Sequence edits in a nanobody against a Geomonas SCP2 domain protein

The target, an SCP2 domain-containing protein from Geomonas (possibly one domain of it): MIEPMISEMEAAFCKGVFDKVTVFRFHLEQDTVTIAVGPDGYRVVRGATPEPVDCECSTSAAMFTKIWYDAYRPGLMDFLGGAIRCDNPLLLPGFLKAFGR

The starting binder, a nanobody (VHH): QVQLVESGGGMVQPGGSLRLSCAASGFTFSSYSMSWVRRAPGKGPEWVSVINAGGSSTSYADSVEGRFTISRDNAKNTLYLQMNSLKPEDTALYYCARLNKAGEPSGLYWGQGTQVTVSS

Co-folded model of the target and the binder:
């Protein structure tokens, strides 16, 4: 499920949303992807890397699909209750904006 | 066994200051991002601020940025919120909340809250 997202990112990327490189890791069921988003570009690494990241999130494929494709924005209780687990949820709006979502 | 106990609330005049504290126990406090959440009368809960596990990265809701400062003391297992230039719209019940980590079982971890009332 991560491959369709990765294929869409290049055409959707918006420069300047982050002033410095900001690194995200997403665990989407059994898939893991690490995405470094900079002011002028981004990089994708498939899988987990050993380095700490700025925002590490875990959620279901269904929740991710709603967010990425259906414009769903998780509420406070989705984060606190664990439907989406995220250690830095205030960074997520910027990630979505950087990729046109 | 996760316990979060907020304190430091009270009544203040507009323009005043308060410092909230949250005592944490039952988990490795220094390993988790922490947050302050508030619930104003007649409204749903809203984020106030988030701080990462090490204390090096903070973020704030637009309505409080520049006035509130989140901090933590990992040696004392305590989270703080310094609130300056308080306004009547800051009146709310303030909760200390622990964020869930990826790769761990999730749960709802917040305290009972401490009341802040800003009125003339």
């Amino acid at each position: 499920m991560i491959e369709p997202m990765i294929s869409e990112m290049e055409a959707a990327f918006c420069k300047g949303v982050f002033d410095k490189v900001t690194v995200f890791r997403f665990h989407l069921e059994q898939d893991t992807v690490t995405i470094a988003v900079g002011p002028d570009g981004y990089r994708v690494v498939r899988g987990a890397t050993p380095e700490p990241v700025d925002c590490e999130c875990s959620t279901s494929a269904a929740m991710f699909t709603k967010i990425w494709y259906d414009a769903y924005r998780p509420g406070l209780m989705d984060f606190l209750g664990g439907a989406i687990r995220c250690d830095n949820p205030l960074l997520l709006p910027g990630f979505l904006k950087a990729f046109g979502r | 066994q996760v316990q979060l106990v907020e304190s430091g609330g009270g009544m203040v005049q507009p323009g005043g200051s308060l410092r909230l504290s949250c005592a944490a126990s039952g988990f490795t406090f220094s390993s988790y991002s922490m947050s302050w959440v508030r619930r104003a009368p007649g409204k749903g809960p809203e984020w106030v601020s988030v701080i990462n596990a090490g204390g090096s990265s903070t973020s704030y809701a637009d309505s409080v940025e520049g006035r509130f400062t989140i901090s933590r003391d990992n040696a004392k297992n305590t989270l703080y919120l310094q609130m300056n230039s308080l306004k009547p719209e800051d009146t709310a019940l303030y909760y200390c909340a622990r964020l869930n980590k990826a790769g761990e079982p999730s749960g709802l971890y917040w305290g009972q809250g401490t009341q802040v009332t800003v009125s003339s």

The site on the target includes the hydrophobic helical residues L76, M77, F79, L80, P89, L90 and L91, a loop running from G82 to N88, and the strand residues H27, E56, C57 and S58. Numbering is sequential along each chain and follows no antibody scheme.

Structures and outcomes here are computed rather than measured, with each edit's effect inferred from a predicted interface. Each round is compared with the reference, the best design so far, which at first is the starting binder.

1. Does the variant with S33→K and L99→K hold on to the target more tightly? Seemingly not; its predicted grip loosens greatly. In the reference, S33 in CDR1 lies against target D87 and hydrogen bonds to its backbone, while L99 in CDR3 rests on target D87 and P89. Lysines might seem suited to a nearby aspartate, yet the variant has no reliable placement. Crowding or burial of charge could be responsible, and the edits cannot be judged separately.

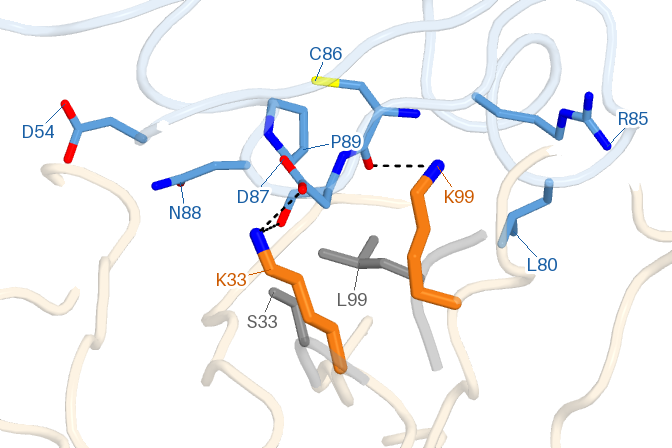
Binder edits S33→K and L99→K, with old side chains in gray, new ones in orange, and target residues including D87 and P89 in blue. These views use one predicted model apiece and draw its polar contacts as dashes; the description keeps to bonds found in a majority of the models.

2. If the binder carried S33→D, would its binding get stronger? No, it is predicted to weaken sharply. Serine's small hydroxyl suits a close approach to the backbone of target D87. Aspartate would put a negative charge beside that acidic residue, so repulsion is plausible, though the variant's pose is too uncertain to show it.

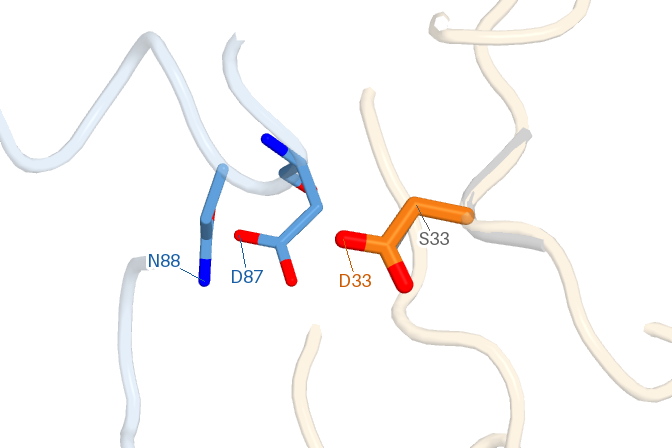
Binder edit S33→D, overlaid on the reference pose beside target D87 and N88.

3. Would A102→M leave the binder binding any differently from the reference? No, essentially no differently, by prediction. This CDR3 alanine touches target E56, whereas the longer methionine reaches target H27 and S58. Elsewhere, binder S57 gains a hydrogen bond to target N88, and binder N100 meets target G82. The added contacts bring no clear benefit, and alanine stays.

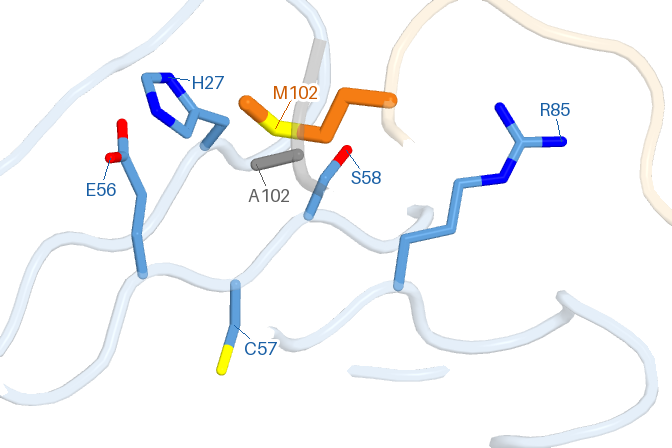
Binder edit A102→M near target H27, E56 and S58.

4. Up, down, or flat: where does binding go after R98→V and N100→Y? Far down, in the prediction. Of these CDR3 residues, R98 has no lasting contact with the target, while N100 hydrogen bonds to the backbone of target L80 and leans on R85. The variant finds no dependable pose. Replacing a compact amide with a bulky ring may spoil that fit, but the arginine could also matter to the shape of CDR3.

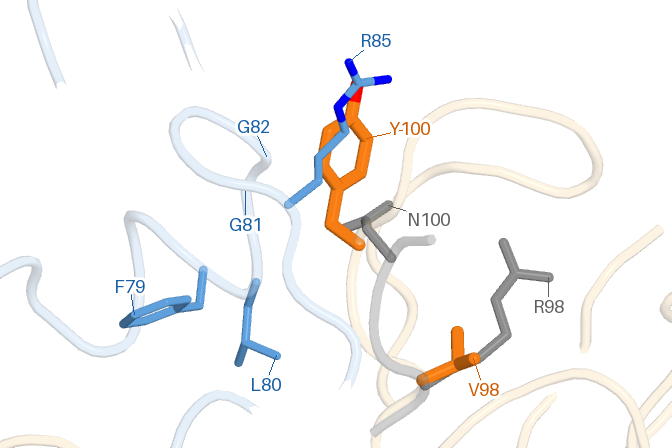
Binder edits R98→V and N100→Y, overlaid on the reference pose near target L80, G82 and R85.

5. Does S106→H favour binding or disfavour it? Neither, it seems from the prediction. In CDR3, histidine keeps serine's contact with target R85 and adds G82. Binder A97 and L99 pick up target L80, and binder N100 forms a backbone hydrogen bond with target C86, but framework residues P45 and W47 lose hydrophobic contacts. Gains and losses may cancel, and the edit is not kept.

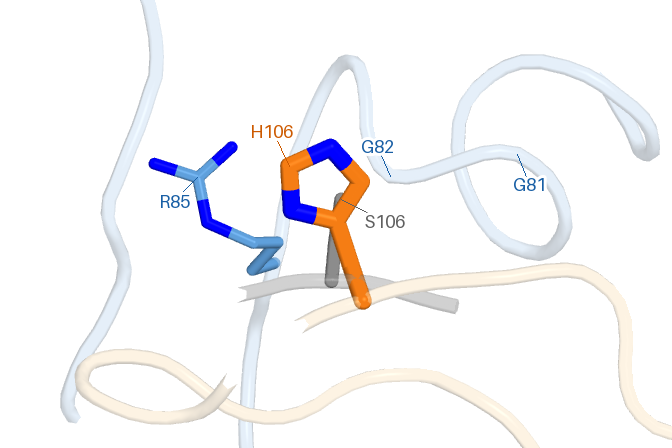
Binder edit S106→H beside target G81, G82 and R85.

6. Does the variant with R98→M and L108→N hold on more tightly? Seemingly not; its modelled grip stays similar. L108 in CDR3 lies against target M77 and L80, whereas the polar asparagine only grazes L80 and G81. Binder M98 just brushes target L80. Other binder residues shift their contacts around target L80 and L90, perhaps making up for the lost leucine. The reference is unchanged.

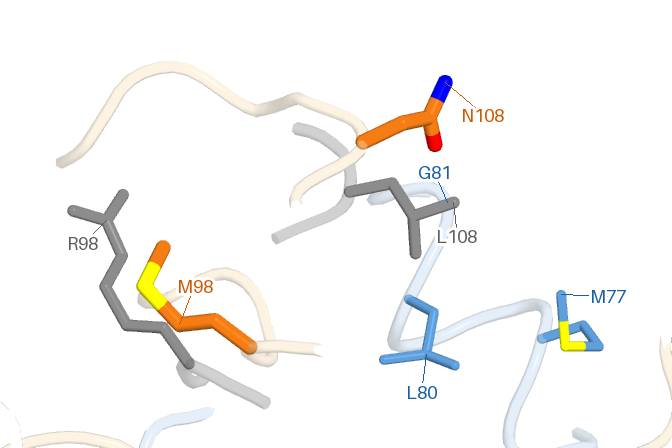
Binder edits R98→M and L108→N near target M77, L80 and G81.

7. If the binder carried L99→D and N100→M, would its binding get stronger? No, it is expected to become much weaker, and no trustworthy pose emerges. Aspartate puts a charge where leucine meets target D87 and P89, and methionine lacks the amide that suits the backbone of target L80. Either change could account for the loss.

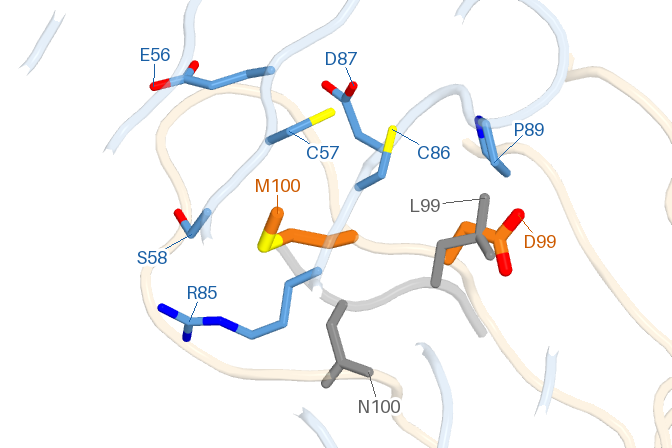
Binder edits L99→D and N100→M near target R85, C86, D87 and P89.

8. Would K101→D leave the binder binding any differently? Yes, more weakly, according to the prediction. K101 in CDR3 only skims target R85, so its contacts do not explain the drop, and the variant cannot be placed with confidence. Repulsion from nearby target D87 is one possibility.

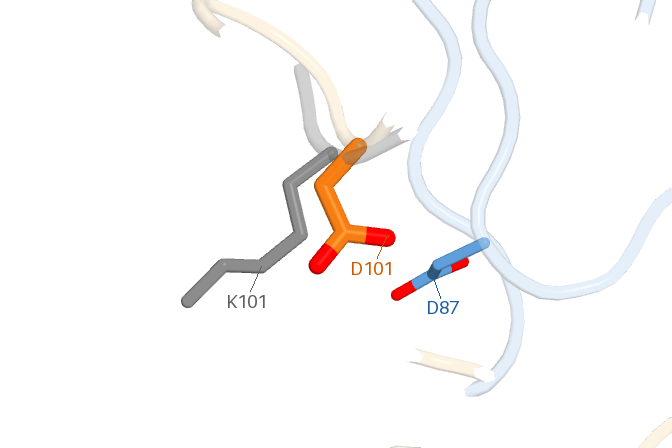
Binder edit K101→D beside target D87.

9. Is binding up, down, or flat after S57→L and L99→D? Down, by a large predicted margin. In the reference, S57 in CDR2 makes only glancing contact with target N88, and binder L99 sits on target D87 and P89. The variant's pose is unresolved. Every variant so far with a charge at binder position 99 fares badly, which suggests a need for a nonpolar side chain, although each carries a second edit.

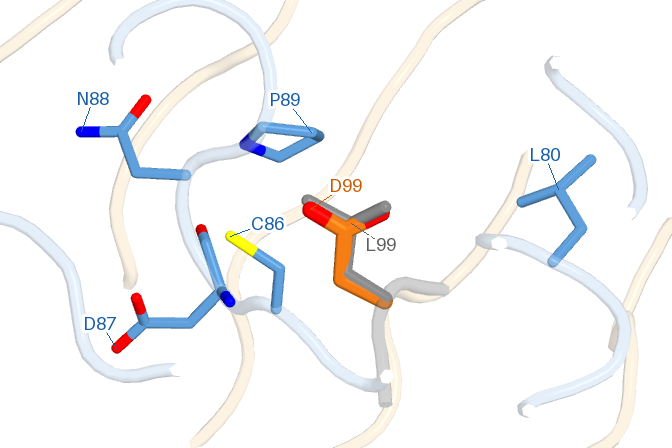
Binder edit L99→D, overlaid on the reference pose near target L80, D87 and P89.

10. Do A102→R and G107→D favour binding or disfavour it? They disfavour it, as computed. In CDR3, A102 touches target E56 and G107 lightly meets target L80. Arginine could in principle pair with the glutamate, but there is no reliable pose to support that. Aspartate may be unwelcome beside a leucine, or the binder loop may need glycine's flexibility; neither edit is tested alone.

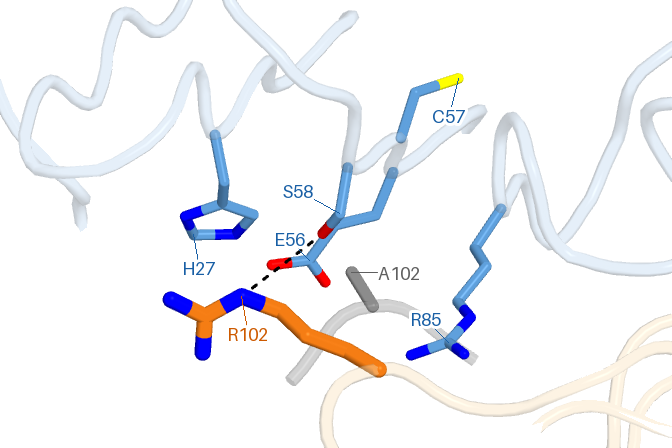
Binder edit A102→R near target H27, E56, S58 and R85.

11. Does the variant with S33→T and K101→P hold on more tightly? Seemingly not; its predicted grip is about the same. Threonine retains a hydroxyl and the hydrogen bond to the backbone of target D87. Proline settles against D87, where lysine only skims R85. Binder N100 gains a backbone bond to target C86, while binder W47, L99 and L108 lose some packing. Both edits appear tolerated, but neither is carried forward.

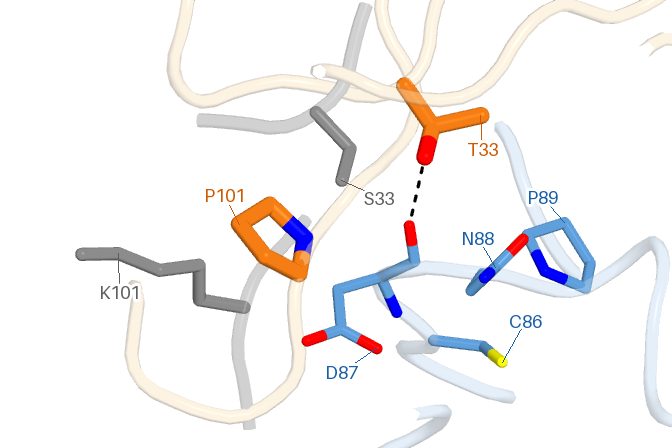
Binder edits S33→T and K101→P beside target C86, D87, N88 and P89.

12. If the binder carried S106→N, would its binding get stronger? No, modelled binding would stay about the same. Asparagine trades serine's contact with target R85 for G81 and G82, and hydrogen bonds to the G82 backbone. Such a bond may do little more than replace one with water. The starting binder remains the reference.

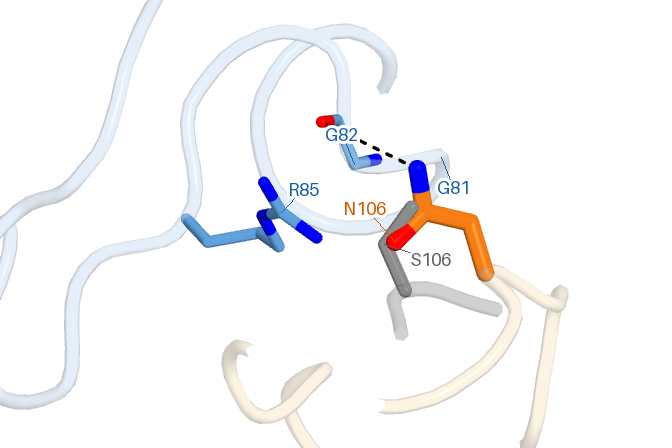
Binder edit S106→N beside target G81, G82 and R85.

13. Would S57→M leave the binder binding any differently from the reference? Yes, far more strongly, by prediction. Where serine hardly reaches target N88, methionine lies against target L90 and L91. Its long, flexible, nonpolar side chain suits these leucines, and covering them probably drives the gain. Binder A97 and L99 also gain contact with target L80 and F79 respectively, and binder N100 bonds to the target C86 backbone, while framework P45 and W47 lose contacts. This variant becomes the reference.

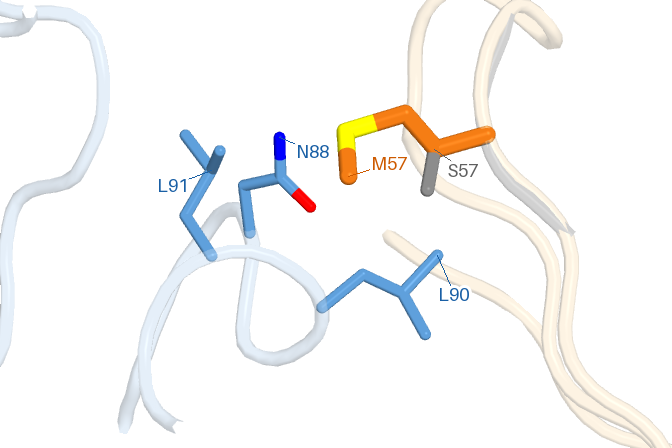
Binder edit S57→M, with the two binders superposed near target N88, L90 and L91.

14. Up, down, or flat: how does binding move after A102→H and S106→G? Up, in the prediction. In the current reference, binder A102 touches target E56 and C57. Histidine lies against target H27, E56 and S58 and hydrogen bonds to H27 and S58. Glycine, meanwhile, loosens serine's contact with target G82. Since methionine at 102 reaches the same strands without benefit in round 3, the polar ring's hydrogen bonds are an appealing explanation, but glycine may contribute too. Both edits join the reference.

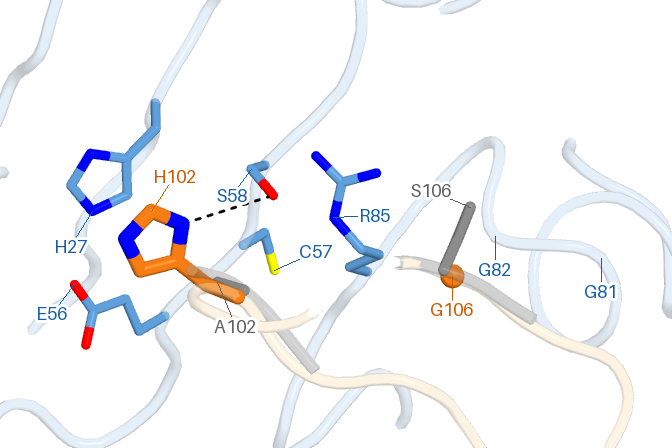
Binder edits A102→H and S106→G near target H27, E56, S58, G82 and R85.

15. Do S33→W and M57→L favour binding or disfavour it? They are predicted to disfavour it heavily, leaving no dependable pose. Tryptophan is probably too large for the spot where serine bonds to the backbone of target D87. Leucine is still hydrophobic, but its shorter, branched chain may not meet target L90 and L91 as methionine does. The effects cannot be separated, and the reference stands.

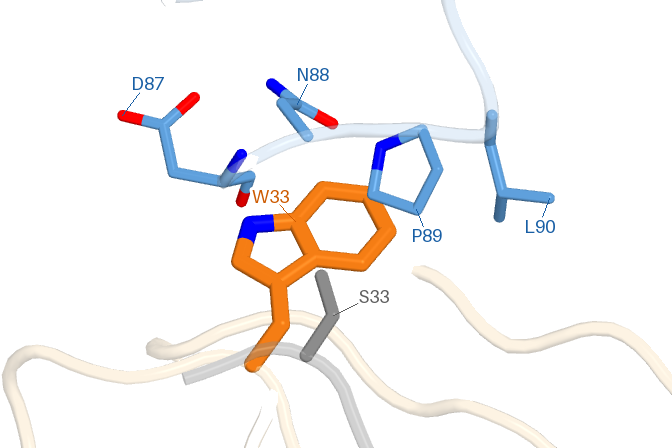
Binder edit S33→W near target D87, N88, P89 and L90.

16. Does the variant with T58→W and L99→V hold on more tightly? Seemingly yes; its computed grip tightens. At position 58 in CDR2, tryptophan only brushes target L90, as threonine does. Binder L99 now touches target L80 and P89, and the smaller valine keeps just P89. These contacts do not explain the improvement, though valine fits the apparent preference for a nonpolar residue there. Both edits are kept.

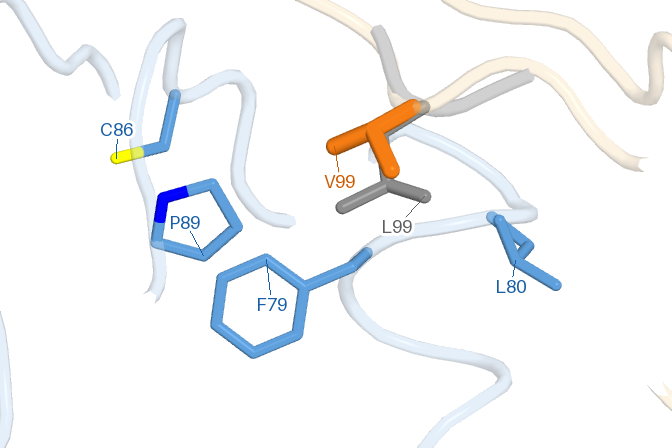
Binder edit L99→V near target F79, L80, C86 and P89.

The best design overall is the round 16 variant, which carries S57→M, T58→W, L99→V, A102→H and S106→G and is predicted to bind far better than the starting binder.

Its sequence: QVQLVESGGGMVQPGGSLRLSCAASGFTFSSYSMSWVRRAPGKGPEWVSVINAGGSMWSYADSVEGRFTISRDNAKNTLYLQMNSLKPEDTALYYCARVNKHGEPGGLYWGQGTQVTVSS

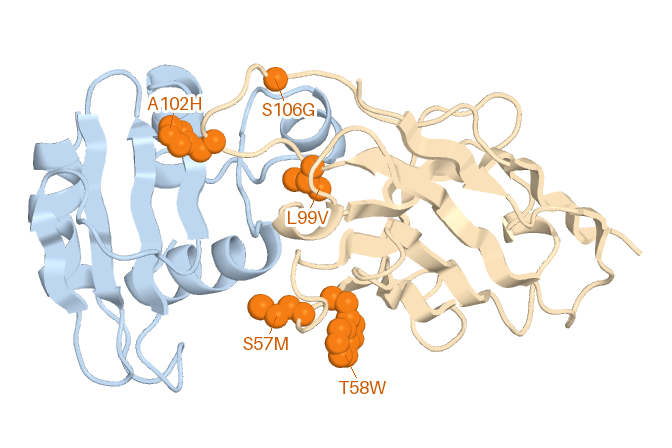
The whole final complex, with the target in pale blue, the binder in pale orange, and side chains that differ from the start as orange spheres.

What does this target want from a binder? The predictions favour nonpolar cover for its helical residues. The clearest case is methionine at binder position 57, against target L90 and L91. In the confidently modelled final interface, binder V37 and W47 also cover target L76, while binder V50, A97, V99 and W110 meet target L90, L80, P89 and M77 respectively.

They also favour well-placed hydrogen bonds. A small hydroxyl residue at binder position 33 reaches the backbone of target D87, binder N100 bonds to the backbone at target F79, L80 and C86, and the backbone of binder E104 engages target R85. Histidine at binder position 102, favoured together with glycine at 106, bonds to target H27 and S58. Position 106 itself accepts several side chains.

The predictions argue against aspartate at binder positions 33 and 101, both near target D87. With less certainty, because the evidence comes from paired edits, they also discourage large residues at 33, a charge at 99, replacing N100, and combining arginine at 102 with aspartate at 107.